The target is lactate permease, possibly just one domain of it: MKLIKLSEQLLKQMVVEYKKNDRELFDLDFFKQLHPNETENSLSKALYLLEEEGFVSILPADNVAYITALNPRGIANVEENTLLKKGYTLIKEIKSLIQ

The starting minibinder is: SFVDEIDPESMSADELKDNIKGYLALKAPVQKKLNAYQALYAKLVKEGGSPKAIRDAKATVKTLQAEIAVYDRAVNKLARRWFSL

A model of the two together, with the target as the first chain:
């Protein structure tokens, strides 16, 4: 899986869990269970991309992302992207009705 | 519970990280066993296993989940302190 796509999936998965269970801290096993074919290294690289954007904070150990903390900025990013998708869908529906 | 006796504020950043690694190492084999018993439980339910086998698998799953929850609480307590530094 491409690294950017993986990072987007991990962020969405954390936000889903946050909204469901009020969870803000995630160990590497959480991601391994959702992505059993990904290595710890690939998961860590994807999480570090999210940290570079300020979406998460990472406690690193043994060259991997041991604990990931979901930041408010990451939650907002997922919610903004959802709103943009809904807006594009509505615009397409209106355009099809006019034609 | 031993989690209440953890004093993260008395620990350095390195001590916090070392303790987190320790609890995650304790959790790992329990998580493997939990995954195996969850699969066994699902198989028994799908294939019509004996009621006793289903109850025993479910009881084992519950016990393992409780142990994992203790390790998760310990890790979360330590990690929250680490991130505050």
């Amino acid at each position: 899986m491409k690294l950017i796509k993986l990072s987007e999936q991990l962020l969405k998965q954390m936000v889903v869990e946050y909204k469901k269970n009020d969870r803000e801290l995630f160990d590497l096993d959480f991601f391994k269970q959702l992505h059993p074919n990904e290595t710890e290294n690939s998961l860590s690289k994807a999480l570090y991309l999210l940290e570079e954007e300020g979406f998460v904070s990472i406690l690193p150990a043994d060259n991997v992302a041991y604990i990931t903390a979901l930041n408010p900025r990451g939650i907002a990013n997922v919610e903004e992207n959802t709103l943009l998708k809904k807006g594009y869908t509505l615009i397409k529906e209106i355009k099809s009705l006019i034609q | 519970s031993f989690v209440d006796e953890i004093d993260p504020e008395s620990m350095s950043a390195d001590e916090l990280k070392d303790n987190i690694k320790g609890y995650l190492a304790l959790k790992a084999p329990v998580q493997k066993k939990l995954n195996a018993y969850q699969a066994l439980y699902a198989k028994l339910v799908k294939e019509g296993g004996s009621p006793k086998a289903i109850r025993d698998a479910k009881a084992t799953v519950k016990t393992l989940q409780a142990e994992i929850a203790v390790y998760d609480r310990a890790v979360n307590k330590l990690a929250r302190r680490w991130f505050s530094l």

All structures and binding effects here are model predictions, and experiments could show something different.

Round 1 makes the change I20S in the binder's first helix, where the isoleucine rests against target I67. It is predicted to be strongly deleterious, and the binder can no longer be placed reliably on the target. A small polar serine probably leaves a hydrophobic spot uncovered. The starting design remains the template, the best design so far on which each round builds.

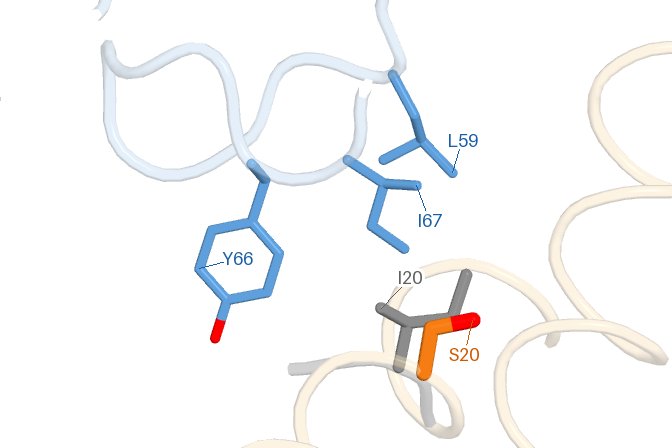
Binder change I20S, with the old side chain in gray, the new one in orange and target L59, Y66 and I67 in blue. In every panel, a dashed line is a polar contact in that particular model; the description keeps to bonds found in a majority of the models.

Round 2 combines V70I, V75I and N76D in the second helix. Binder V75 touches target I67, N76 touches target L25, and V70 has no consistent partner. The set is predicted to be strongly deleterious, with no dependable binding mode. Crowding at 75 or a new charge beside a leucine could be responsible, but the effects can't be separated.

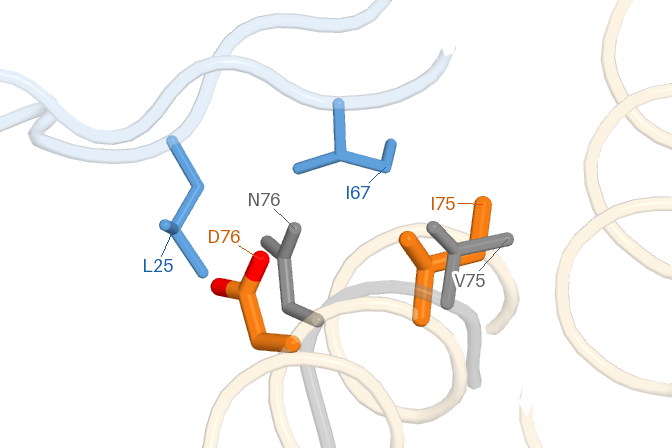
Binder changes N76D and V75I with target L25 and I67.

Round 3 tries K21I. This first-helix lysine lies along target A61 and Y66 and forms a salt bridge with target D62. The change is predicted to be deleterious, and the binder's placement becomes uncertain. Isoleucine offers hydrocarbon surface but cannot pair with aspartate, so the missing charge is a likely cause.

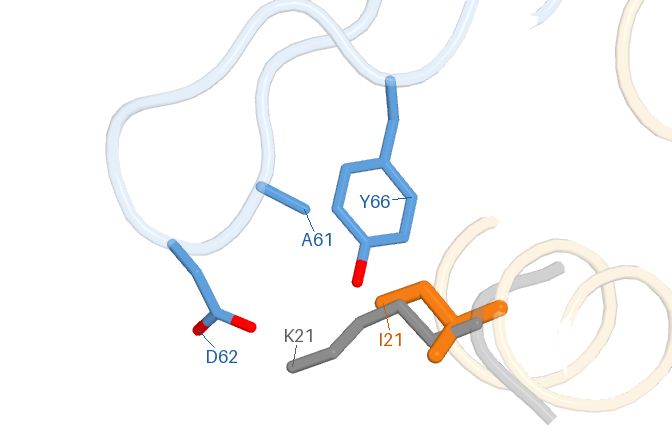
Binder change K21I with target A61, D62 and Y66.

In round 4 the changes are K17W, N76F and W82F. Binder K17, in the first helix, contacts target L59 and A61 and hydrogen bonds to the backbone of P60. From the second helix, N76 meets target L25 and W82 meets target L59. Together they are predicted to be strongly deleterious, and no clear complex emerges. The new rings may fit poorly, though no single one can be blamed.

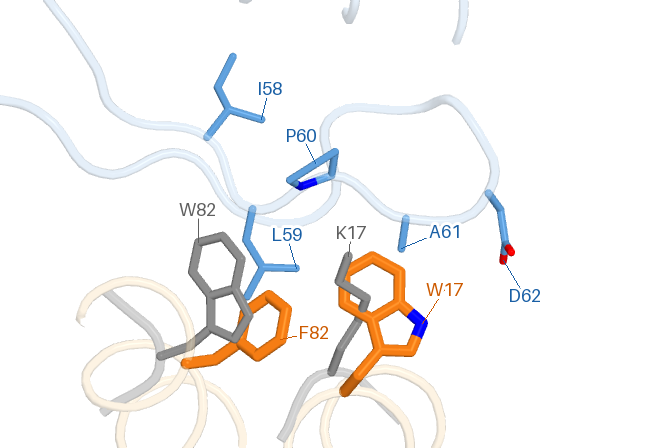
Binder changes K17W and W82F, overlaid on the template's pose, with target I58, L59, P60, A61 and D62.

Round 5 brings K62E, Q65E and F83M to the second helix. Binder K62 and Q65 make no lasting target contact, while F83 sits among target strand residues L25, S57, I58, L59, I67 and A69. The predicted effect is strongly deleterious, leaving the docking unresolved. Flexible methionine may cover that largely hydrophobic patch less well than a flat ring, although the added negative charge could also matter.

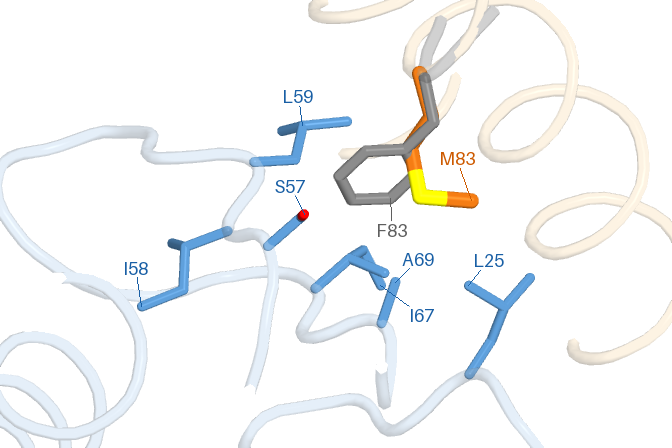
Binder change F83M, overlaid on the template's pose, with target L25, S57, I58, L59, I67 and A69.

Round 6 returns to binder I20, the neighbor of target I67, with I20L. This is predicted to be deleterious, and the new contacts can't be read with confidence. Leucine matches isoleucine in size and greasiness but branches differently. Alongside the larger loss with serine, that suggests both hydrophobicity and shape count here.

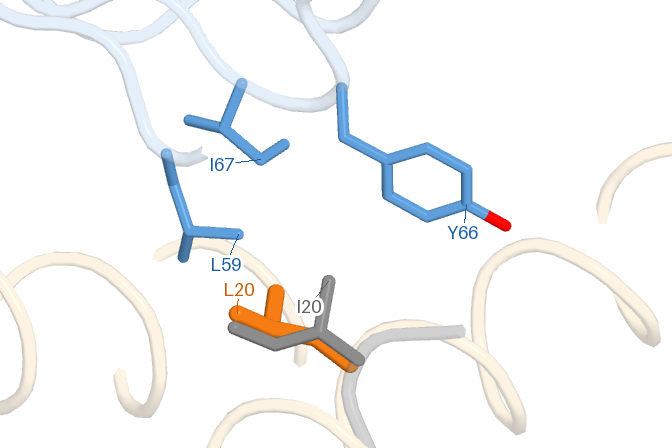
Binder change I20L with target L59, Y66 and I67.

Round 7 tests N76V alone, replacing the asparagine that lies against target L25. The change is predicted to be strongly deleterious and yields no trustworthy placement. The contacts don't explain this, since valine seems a natural partner for leucine. One possibility is that its branching close to the backbone fits this helical site badly.

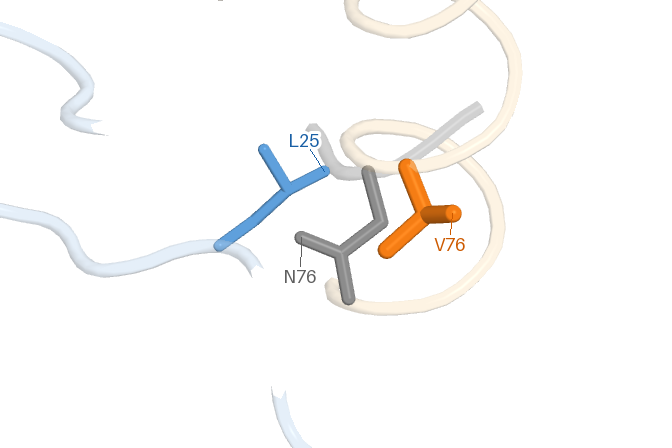
Binder change N76V beside target L25.

Round 8 makes K17V, still on the starting design. The lysine lies over target L59 and A61 and donates a hydrogen bond to the P60 backbone. The change is predicted to be strongly beneficial, and this variant becomes the template.

V17 only grazes target L59 and A61, and the hydrogen bond is gone. Elsewhere, binder I20 gains contact with target Y66 and binder Q31 with target Q33, while binder F83 loses target I67 and binder K27 comes near the like-charged target R23. These mixed shifts don't clearly explain the gain. Perhaps a compact side chain lets the helix settle more comfortably than a long, charged one.

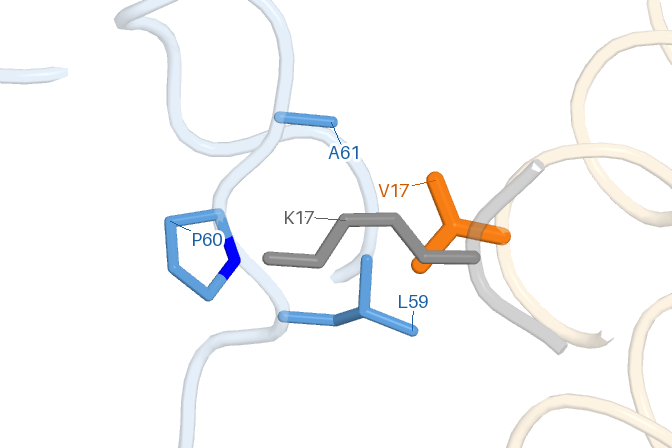
Binder change K17V with target L59, P60 and A61.

Round 9 applies W82T to the new template, in which the tryptophan leans on target L59 and P60. It is predicted to be strongly deleterious, with no well-defined complex. Threonine is probably too small to replace the broad surface that the indole ring lays over those residues.

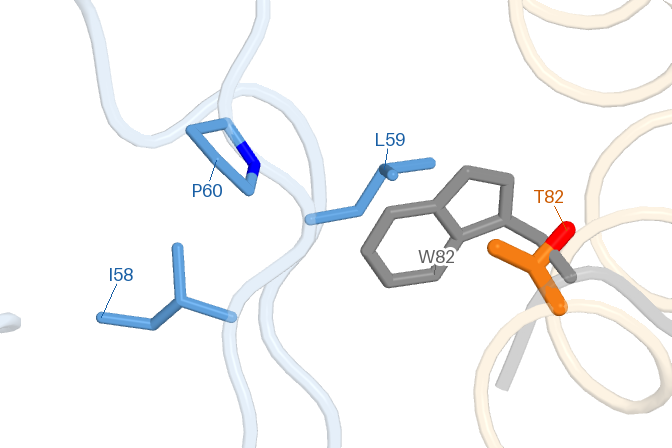
Binder change W82T with target I58, L59 and P60.

Round 10 groups K52E, N76D and F83M in the second helix. Binder K52 has no regular partner, N76 touches target L25, and F83 contacts target L25, S57, I58, L59 and A69. The combination is predicted to be strongly deleterious, and the binding mode is unclear. N76D and F83M have each appeared in a losing set before, which casts suspicion on both without isolating either.

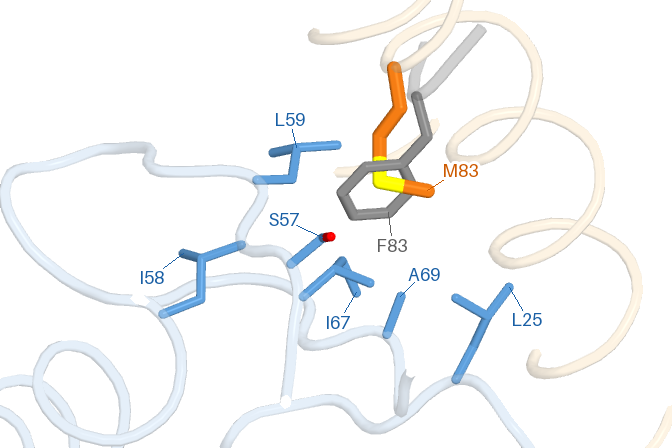
Binder change F83M, superimposed on the template's pose, with target L25, S57, I58, L59, I67 and A69.

Round 11 introduces N35D in the first helix and A79E and R80P in the second. Binder N35 brushes target Q33, A79 lightly meets target L25 and I67, and R80 rests on target L25. This set is predicted to be strongly deleterious, and no reliable arrangement is found. Proline tends to disrupt a helix and glutamate would bring charge to a hydrophobic surface, so either could contribute.

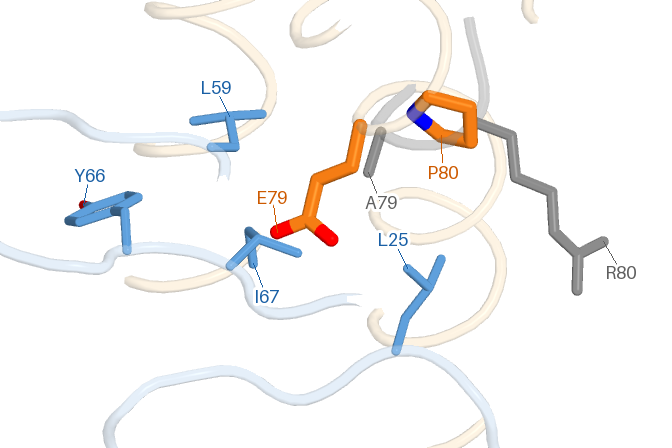
Binder changes R80P and A79E, overlaid on the template's pose, with target L25, L59, Y66 and I67.

For round 12 the changes are V17P, L24F and F83A. Binder V17 skims target L59 and A61, L24 in the same helix contacts target D27 and Y66, and F83 occupies its patch on the strands. The result is predicted to be strongly deleterious, without a credible docked structure. Alanine would leave that patch largely empty, but a helical proline or extra bulk at 24 may hurt too.

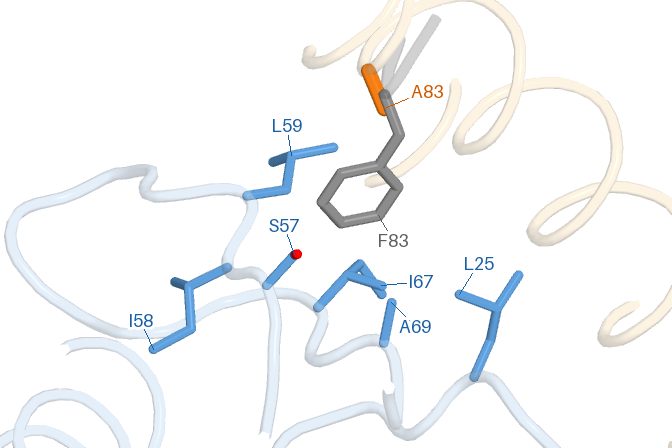
Binder change F83A, overlaid on the template's pose, with target L25, S57, I58, L59, I67 and A69.

Round 13 tries K27Y, Q31H and F83L. In the first helix, binder K27 forms a salt bridge with target D27 while lying near target R23, and Q31 touches target Q33. Binder F83 covers the patch around target L59. The trio is predicted to be strongly deleterious, and its contacts are uncertain. Losing the salt bridge and losing the ring at 83 are both plausible causes.

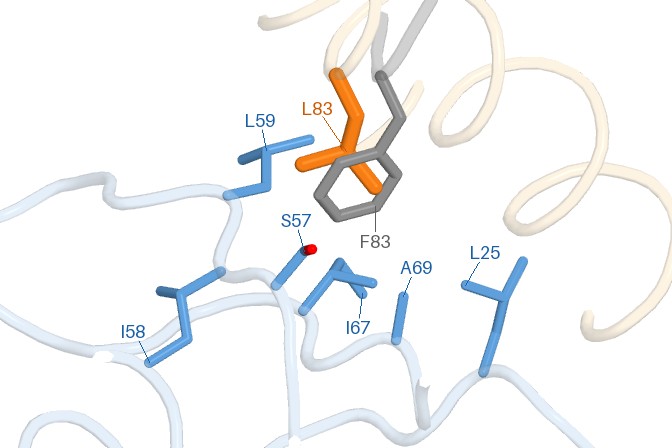
Binder change F83L, superimposed on the template's pose, with target L25, S57, I58, L59, I67 and A69.

Round 14 makes A42I at a first-helix position with no persistent target contact. It is predicted to be neutral. The isoleucine doesn't engage the target either, which probably explains the tolerance, and the change is not carried forward.

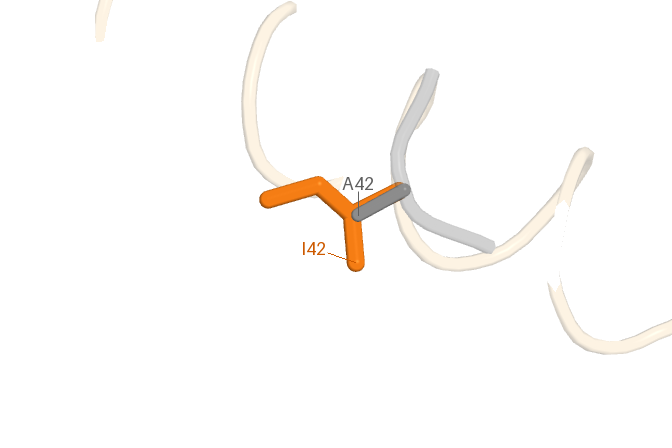
Binder change A42I, with no target residue near enough to be drawn.

Round 15 revisits the tryptophan over target L59 and P60 with W82M. The prediction is a strongly deleterious effect, with the binder's position left in doubt. Methionine is hydrophobic and fairly long, yet it loses heavily just as threonine does, so the site seems to favor a large, rigid ring.

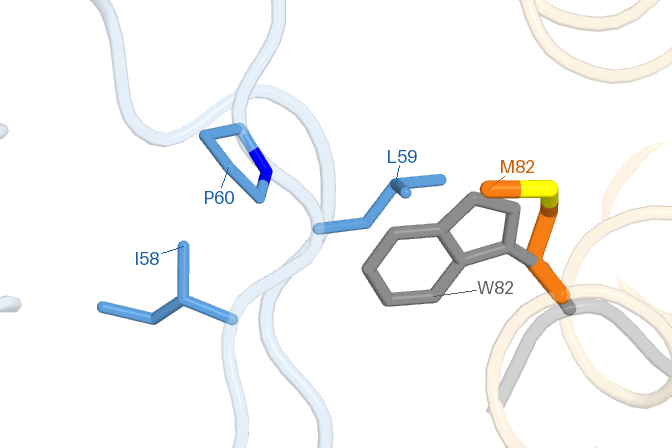
Binder change W82M with target I58, L59 and P60.

Round 16 combines I20T, L24Y and F83Y. In the template, binder I20 touches target Y66 and I67, L24 touches target D27 and Y66, and F83 sits in the strand patch. These changes are predicted to be strongly deleterious and give no convincing complex. Each puts a hydroxyl on a previously nonpolar contact, and burying such groups without hydrogen bond partners may be costly.

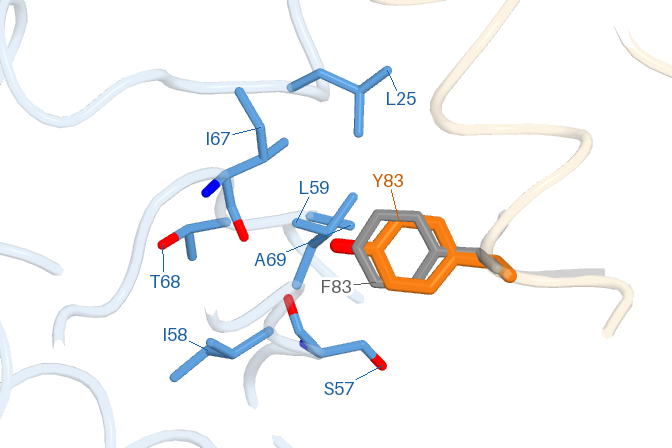
Binder change F83Y, overlaid on the template's pose, with target L25, S57, I58, L59, I67, T68 and A69.

Round 17 makes Q31R and L34A in the first helix and T60K in the second. Binder Q31 contacts target Q33, while L34 and T60 have no stable target partners. The set is predicted to be strongly beneficial, and all three changes join K17V in the template.

R31 keeps the contact with target Q33 and also lies against target D29, forming a salt bridge with it. Binder K27 now touches and pairs with D29 too, and is no longer close to target R23. Binder V75 gains contact with target I67, while I20 loses target Y66. Better charge pairing is a reasonable explanation, though L34A and T60K may contribute indirectly.

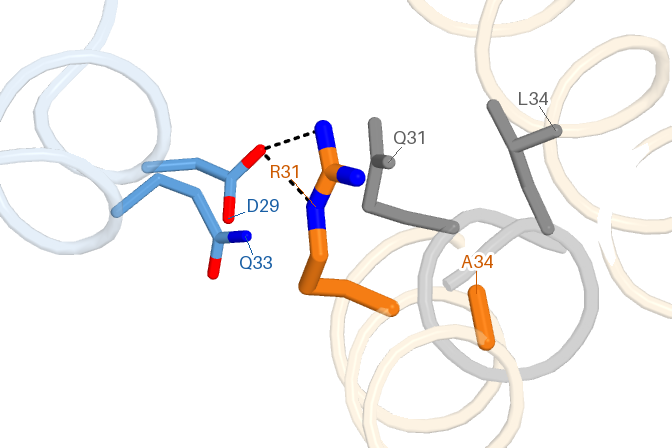
Binder changes Q31R and L34A with target D29 and Q33.

Round 18 alters the end of the second helix with R80V, W82F and F83W. Binder R80 touches target L25, W82 covers target L59 and P60, and F83 fills its patch, again including target I67. The outcome is predicted to be strongly deleterious, with no secure placement. Both 82 and 83 stay aromatic, so ring size may matter at each, but the loss of R80 confounds that reading.

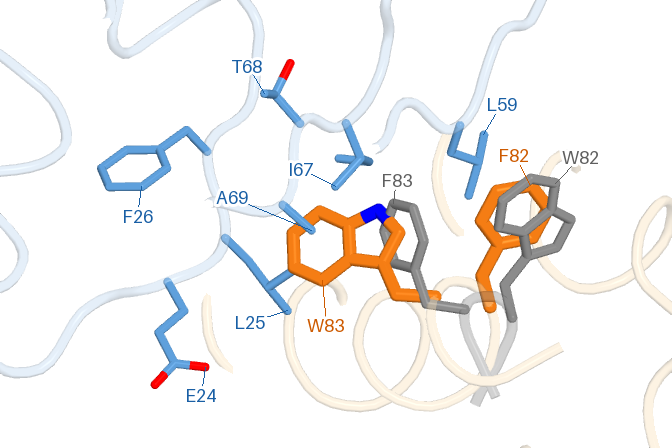
Binder changes F83W and W82F, overlaid on the template's pose, with target E24, L25, F26, L59, I67, T68 and A69.

Round 19 tests R31D, replacing the arginine that touches target Q33 and pairs with target D29. It is predicted to be strongly deleterious. D31 hydrogen bonds to target Q33, but neither it nor binder K27 engages D29, and binder N35 loses its hydrogen bond to Q33. New contacts from binder I20 to target Y66 and, as a salt bridge, from binder R80 to target E24 don't compensate. Repulsion from D29 is the likely cause, which supports a positive charge at 31.

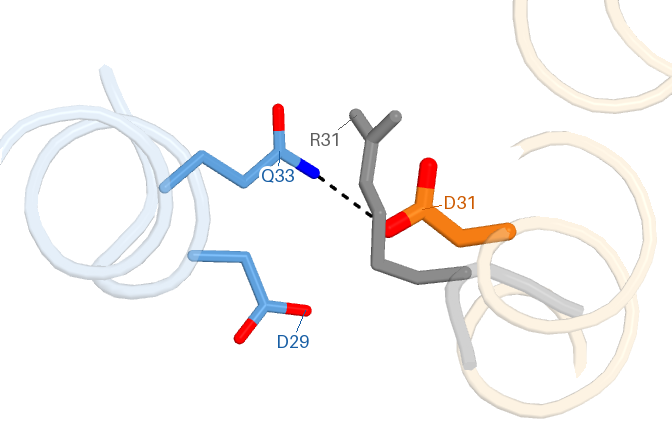
Binder change R31D with target D29 and Q33.

The best design overall comes from round 17. It carries K17V, Q31R, L34A and T60K, has a confidently modelled interface, and is predicted to be far better than the start: SFVDEIDPESMSADELVDNIKGYLALKAPVRKKANAYQALYAKLVKEGGSPKAIRDAKAKVKTLQAEIAVYDRAVNKLARRWFSL

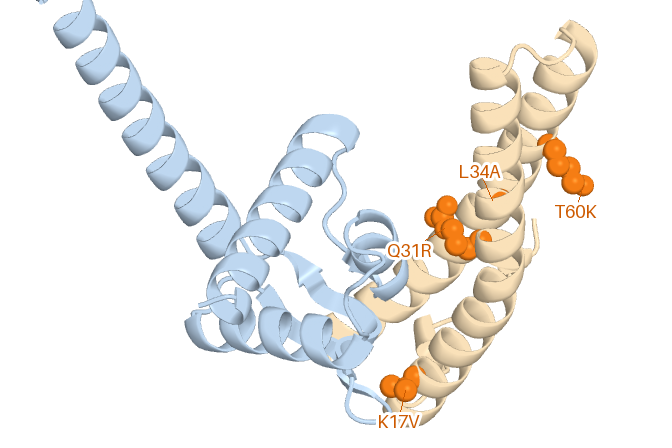
The whole final complex, with the target in pale blue, the binder in pale orange and the side chains that differ from the start as orange spheres.

For this target, the predictions favor close hydrophobic coverage of the strands. Binder F83 sits among target L25, S57, I58, L59, I67 and A69, W82 covers target L59 and P60, and I20, V75 and A79 gather around target I67. Single changes support isoleucine at 20, tryptophan at 82 and, less obviously, asparagine at 76 beside target L25. Every variant that replaces binder F83 or L24 fares much worse, but always alongside other changes, so the case for those residues is less direct. At 17, compact valine is favored over lysine, even at the cost of a hydrogen bond.

Around that surface, the predictions favor positive side chains facing the target's aspartates: binder K21 with target D62, K27 with target D27 and D29, and R31 with target D29. They argue against an acid at 31, giving up the lysine at 21, and shrinking or reshaping the side chains at 20 and 82. On the weaker evidence of combined changes, they also discourage prolines in the contacting helices and new charges or hydroxyls against the hydrophobic patch.